# Editing a minibinder against a bacterial CheW-like domain-containing protein

The target is a bacterial CheW-like domain-containing protein, or possibly one domain of it.

Target sequence: MSKFVVFEIEGSRYAVGIDKIQRIEPYSPDKNISAGNDADAREEISLVNFSPSRKLLEQTPEKINILYLDIGGKTYAMPVPRKLDIAEIEKLSQNPLLRKISIYFEKVGLVQDKPVLVLDIEGLSRS

Starting binder sequence: NDAGLTPAEKEDKMTQGVILKRTVEVFRESGDKDWLRGRIKDTEEYAVKNGSKAAAVVAEKLKAVLAAN

Predicted starting complex, target first:
Amino acid sequence: MSKFVVFEIEGSRYAVGIDKIQRIEPYSPDKNISAGNDADAREEISLVNFSPSRKLLEQTPEKINILYLDIGGKTYAMPVPRKLDIAEIEKLSQNPLLRKISIYFEKVGLVQDKPVLVLDIEGLSRS
Amino acid sequence: NDAGLTPAEKEDKMTQGVILKRTVEVFRESGDKDWLRGRIKDTEEYAVKNGSKAAAVVAEKLKAVLAAN
């Protein structure tokens, strides 16, 4: 049974597999992203290219968490809301129209009978 | 309102609802009408190929969005 971190941005629910997440930290503008070339961190950390997530950085930092994702041996940062759920997703299915909207979208499923979009982590690193 | 739908039809309706919502959100951000016309065409083709009444409804709603913008 795979578990996901589930969150909501502007009325849409998204999910990221827990197996793809290195760690989750509160957003700190002077520590997390704005210090991407930190001398103590030999790895440069890039923001994922996912507009709903990036727009969260315009909000109060206290309402934002950062998911650190392992994609192809690199670490990416994904802003998410502070309110996170951990859930199993039921009735996962693919649909060819999802990829036509965005390369980020892989599957749709249900959490407590409500839809969530499962994000393709590999797609989040592209473009 | 889902009374009488098979499990496959319920799944399709859910998926198409998500597709509609996200397509509109992407369009609002981009303003790209040609892209939206492409989404409408692909959704109509999907509806015909798969006998999806939900996809047909989504295509009509996307046409209304296009016409309003």

All structures and outcomes here come from computational prediction, and none is measured in an experiment.

## K21N and Y46V

The first candidate edits the starting design, which serves as the reference until another outranks it. On binder helix 1, K21 hydrogen-bonds to the backbone of target G11; on helix 2, Y46 hydrogen-bonds to target N95 and lies against P96 and L97. Computed binding goes down sharply, and the model cannot place the binder reliably. The shorter side chains probably fail to reach their former partners, though either edit could be responsible.

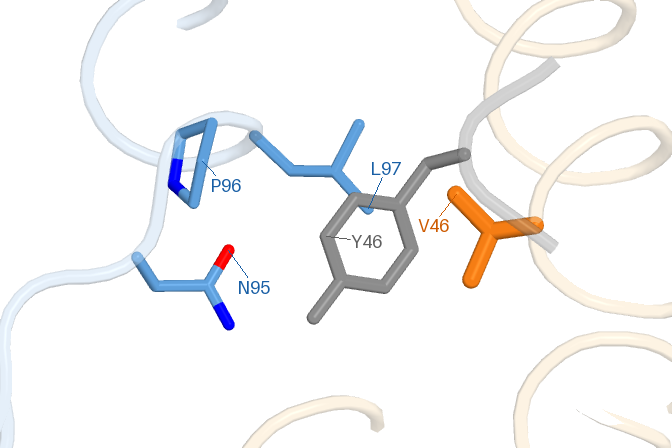
Y46V beside target N95, P96 and L97, with the old side chain gray, the new one orange and target residues blue. These views use one predicted model apiece and draw its polar contacts as dashes; the discussion ignores those that don't recur across predictions.

## E11F, E25M and W35F

On helix 1, binder E11 and E25 hydrogen-bond to target S93 and S12 respectively, while W35 of binder helix 2 grazes target K100 and I101. The candidate ranks lower. F11 settles against target K91, V108 and L110, M25 only brushes target E10, and F35 keeps the tryptophan's light contacts. The lost hydrogen bonds may outweigh the new packing.

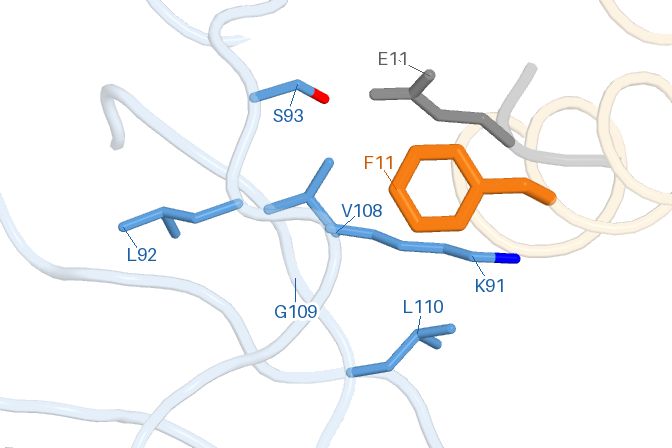
E11F among target K91, S93, V108 and L110.

## V18F, R22W and R39Y

Aromatic rings replace binder V18, which meets target V108, P115 and L117; R22, which meets target I101 and F105; and R39 of binder helix 2, which rests on target K100. This candidate ranks far lower. Yet W22 hydrogen-bonds to target Y14 and reaches F50 and P52, while binder Y39 bonds to the backbone of target L97. Binder F18 gives up target V108, and E25 loses its bond to target S12, so the added bulk may unseat helix 1.

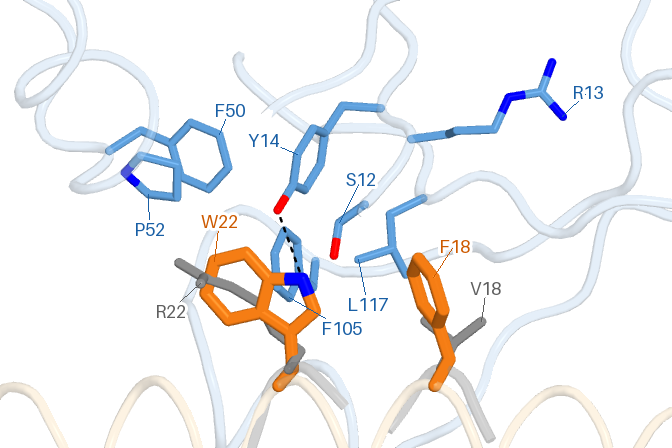
R22W and V18F near target Y14, F50, P52, F105 and L117.

## E11I and E25Q

These edits replace the binder glutamates that hydrogen-bond to target S93 and S12. Computed binding goes down. I11 reaches only target L110, Q25 finds no stable partner, and binder K21 loses its bond to target G11. Isoleucine seems to offer too little packing in return for the polar contacts surrendered.

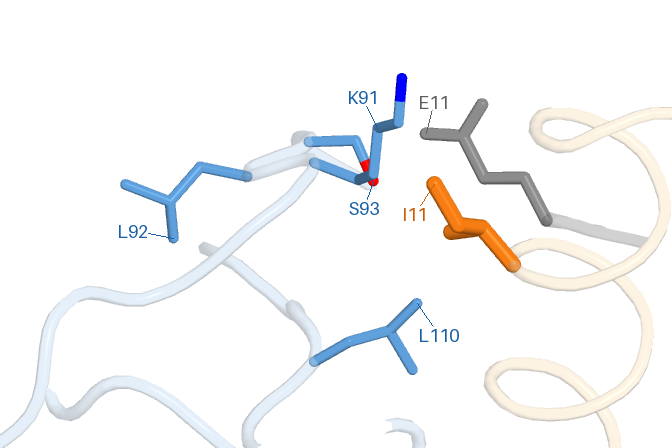
E11I beside target K91, S93 and L110.

## R22E and R39E

The charge is reversed at binder R22, which lies on target I101 and F105, and at R39, alongside target K100. The result ranks far below the reference, with no dependable bound structure. Although glutamate might be expected to suit a nearby lysine, arginine also supplies a long stretch of carbon for packing, which may matter more here.

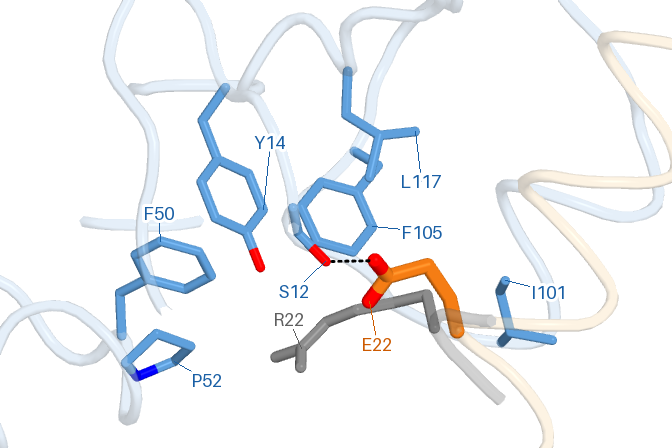
R22E near target Y14, I101 and F105.

## R22Y and E29P

Tyrosine replaces binder R22 over target I101 and F105, and proline replaces binder E29, which forms a salt bridge with target K55. Computed binding drops steeply, leaving the binder's placement uncertain. Proline cannot keep the salt bridge and tends to disrupt helices, making it a plausible cause, but the tyrosine may contribute too.

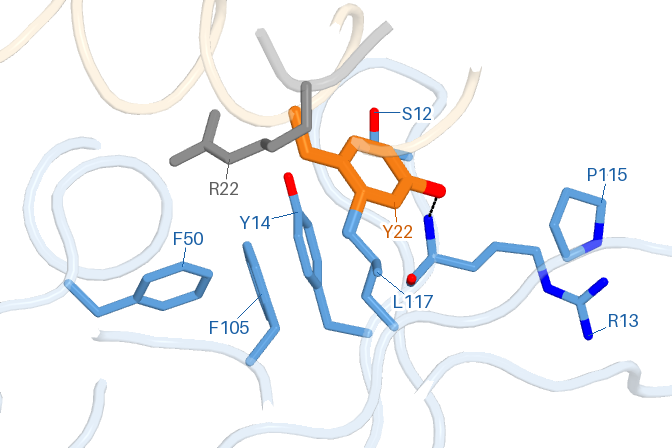
R22Y near target S12, Y14, F105 and L117.

## R22Q and D42S

Binder R22, against target I101 and F105, becomes glutamine, and D42 of binder helix 2, salt-bridged to target K100, becomes serine. The candidate ranks much lower, and no convincing complex emerges. Serine leaves the lysine without its acidic partner, a possible cost that cannot be separated from the effect of the glutamine.

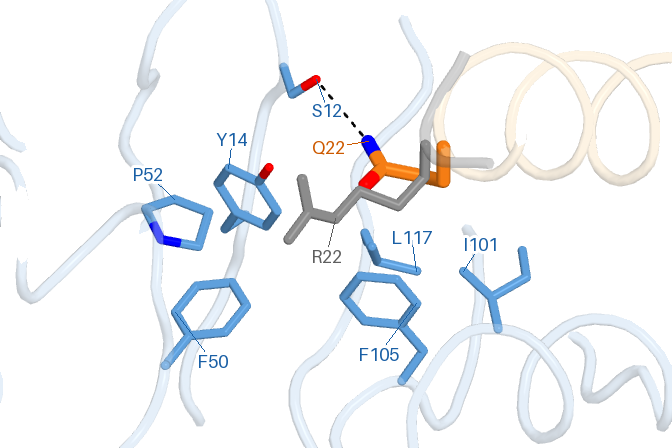
R22Q among target S12, Y14, I101 and F105.

## Q16H and E25M

On helix 1, binder Q16 skims target N95 and L97, and binder E25 hydrogen-bonds to target S12. Computed binding is essentially unchanged, so the reference stays. H16 remains peripheral, and M25 only grazes target E10 and S12. Elsewhere, binder R22 gains a hydrogen bond to target Y14 as E11 loses its bond to target S93. Either both positions are tolerant or these shifts cancel.

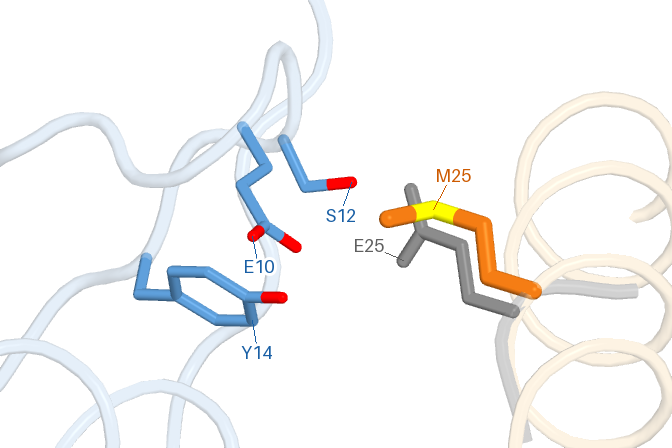
E25M beside target E10, S12 and Y14.

## A8D, E11F and V48A

Binder A8 and V48, on helices 1 and 2, have no lasting contact with the target, whereas E11 hydrogen-bonds to target S93. Computed binding goes up, and the candidate becomes the reference, carrying all three edits forward. F11 spreads across target K91, S93, V108, G109 and L110, while D8 and A48 stay off the interface. A broad ring plausibly suits this partly nonpolar patch. However, E11F ranks lower when combined with E25M and W35F, so the accompanying edits matter and phenylalanine cannot take sole credit.

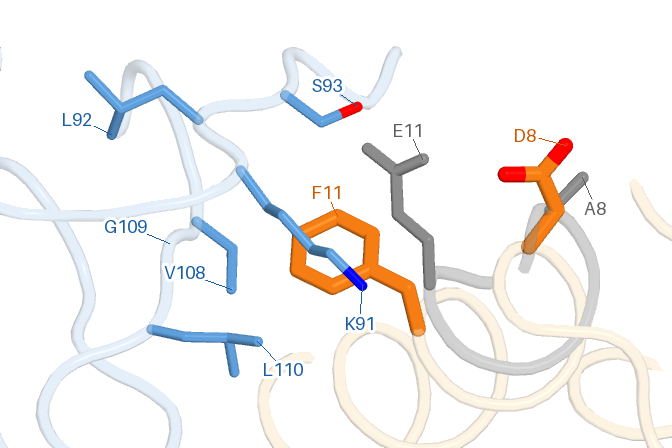
E11F and A8D with target K91, S93, V108, G109 and L110.

## K10R and E25M

In the new reference, binder K10 has no regular target partner, and E25 makes only glancing contact with target E10 and S12. The candidate ranks about level and is not adopted. Binder R10 stays out of contact, and M25 just reaches target E10. Both positions probably lie too near the margin for these edits to count.

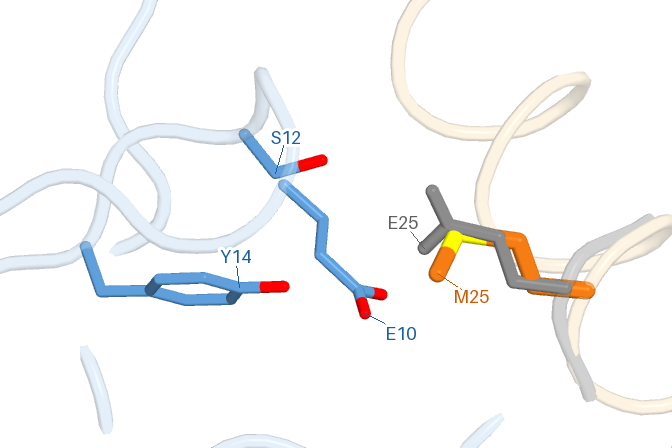
E25M near target E10, S12 and Y14.

## F11Q, I19Y and R39E

Binder F11 covers the patch around target V108 and L110, I19 nestles among target L97, L98 and I101, and binder R39 leans on target K100. With all three replaced, computed binding falls a long way, and the modelled complex is too uncertain to interpret. Lost ring packing, crowding by tyrosine and a shorter, oppositely charged residue at 39 are all possible causes.

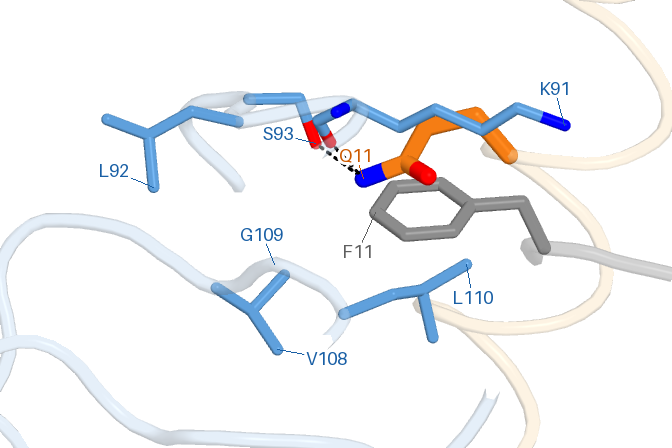
F11Q among target K91, S93, V108 and L110.

## P7F and E29I

At opposite ends of helix 1, binder P7 lightly contacts target K91, while E29 hydrogen-bonds to target S51 and pairs with target K55. The candidate ranks below the reference. F7 gains packing against target K91 and L110, but I29 has no persistent contact. The added nonpolar surface apparently fails to repay the loss of the glutamate's polar interactions.

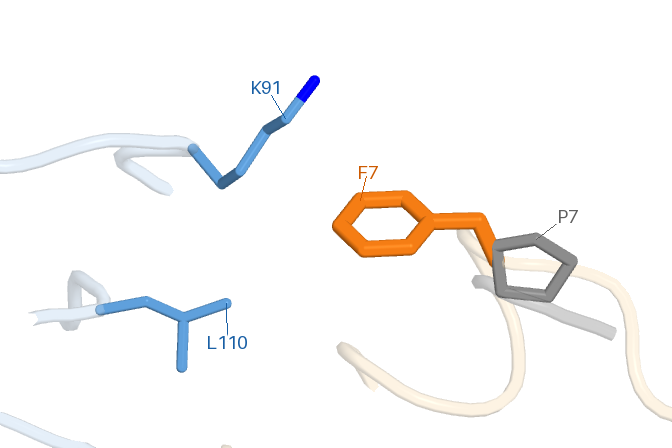
P7F beside target K91 and L110.

## I19M, K21R and T43Y

Binder I19 sits against target L97, L98 and I101, K21 hydrogen-bonds to the backbone of target E10 and G11, and T43 of binder helix 2 grazes target L97. Computed binding goes down markedly. M19 keeps its neighbours and adds target N95, and Y43 presses on target L97, but R21 loses the backbone bonds. Arginine's broad tip may fit this loop less well than lysine's compact one, although crowding around target L97 could also contribute.

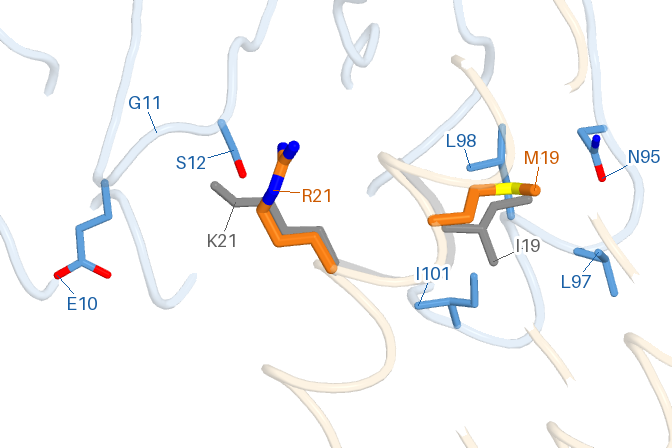
I19M and K21R with target E10, G11, L97, L98 and I101.

## Q16R and R39K

Binder Q16 lies at the fringe of target N95 and L97, and binder R39 runs along target K100. This pair of edits ranks far lower and yields no trustworthy binding geometry. Lysine preserves the charge at 39, so arginine's shape may matter there; alternatively, a long, positive residue at 16 may be unfavorable.

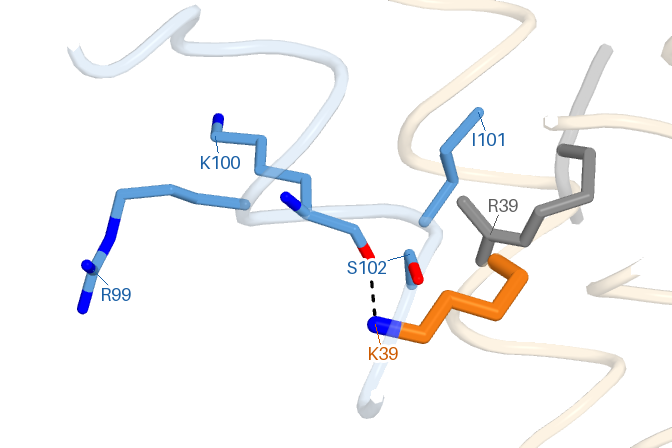
R39K near target R99, K100 and I101.

## R22A and E44R

Binder R22 now contacts target P52, I101 and F105, while E44 of binder helix 2 has no consistent target partner. The candidate ranks higher, and both edits pass into the reference. A22 still touches target I101 and F105, and R44 remains outside the interface. Alanine may retain the useful packing without confining a flexible, charged group beside nonpolar residues. An indirect effect of R44, through charge or helix stability, is also possible.

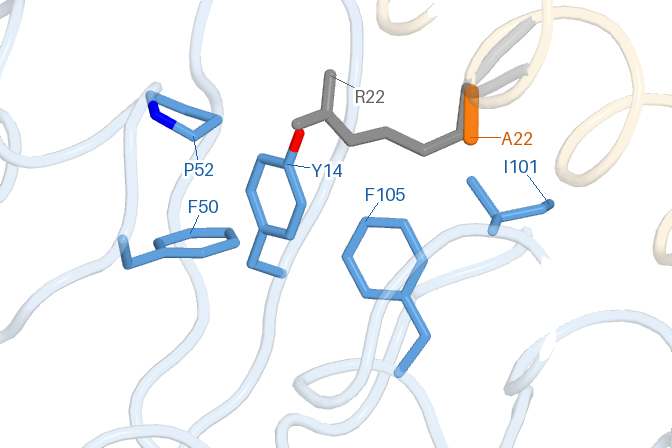
R22A among target P52, I101 and F105.

## Q16R, K21N and A22R

Binder Q16 brushes target N95 and L97, K21 bonds to the backbone of target E10 and lies against G11 and S12, and binder A22 meets target I101 and F105. A large fall in computed binding follows. The restored R22 hydrogen-bonds to target Y14, but neither R16 nor N21 holds a target contact. Release of the loop is a plausible cause, though Q16R and K21N have each appeared in another steep decline.

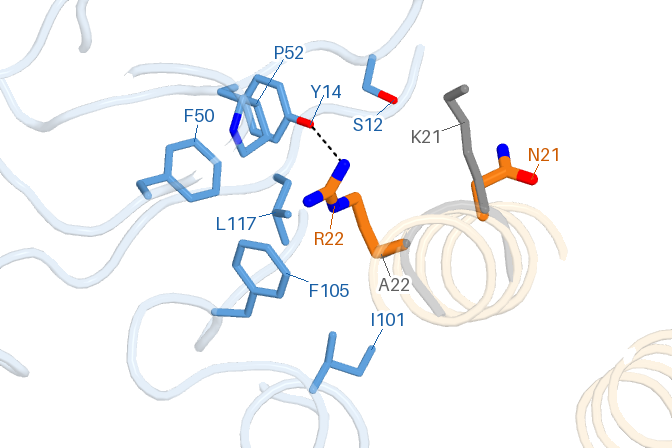
A22R and K21N with target S12, Y14, I101 and F105.

## A22Q and E25M

Binder A22 rests on target I101 and F105, and E25 skims target E10, S12 and Y14. Computed binding goes up, making this candidate the reference. Q22 hydrogen-bonds to target S12 and Y14 while fitting against Y14, I101, F105 and L117. Binder M25 stays marginal, and K21 regains its bond to the backbone of target G11.

Glutamine is the likelier contributor, since its neutral amide can serve the polar rim of a nonpolar site, but no candidate isolates it. Its poor showing alongside D42S now casts suspicion on the serine, although the surrounding sequence also differs.

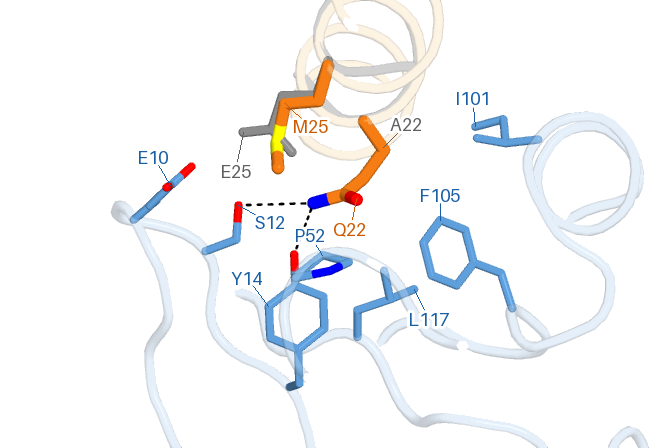
A22Q and E25M with target E10, S12, Y14, I101, F105 and L117.

## The final design: A8D, E11F, R22Q, E25M, E44R and V48A

This last reference is the best design overall. It ranks far above the start, and its interface is predicted with confidence.

Final binder sequence: NDAGLTPDEKFDKMTQGVILKQTVMVFRESGDKDWLRGRIKDTREYAAKNGSKAAAVVAEKLKAVLAAN

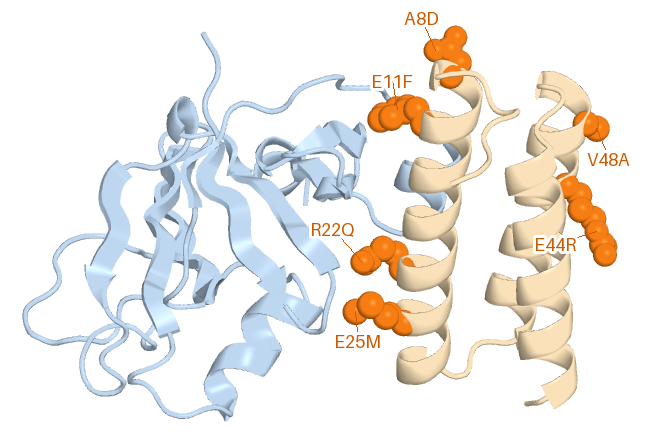
The whole final complex, with the target pale blue, the binder pale orange and side chains that differ from the start as orange spheres.

## What the predictions favor against this target

Along binder helix 1, the predictions favor a largely nonpolar face: a phenylalanine at 11 over target V108 to L110, T15 beside target N95, and compact, branched V18 and I19 against target P115 and L117 and target L97, L98 and I101, respectively. Polar residues continue the interface, with lysine at 21 for the backbone of target E10 and G11, neutral glutamine at 22 for target S12 and Y14, and glutamate at 29 for target S51 and K55.

On helix 2, they favor keeping arginine at 39 and aspartate at 42 around target K100, threonine at 43 against target L97, and tyrosine at 46 to hydrogen-bond to target N95 and cover P96 and L97. Binder position 25, on helix 1, appears to accept either glutamate or methionine.

Because edits always come in combination, individual preferences remain inferences. Still, every candidate that replaces binder I19, K21, E29 or R39 ranks lower, even when the substitution is conservative. The predictions also argue against proline within helix 1, several added aromatic rings at the centre of the interface, and extra packing bought at the expense of salt bridges or hydrogen bonds to the target's backbone.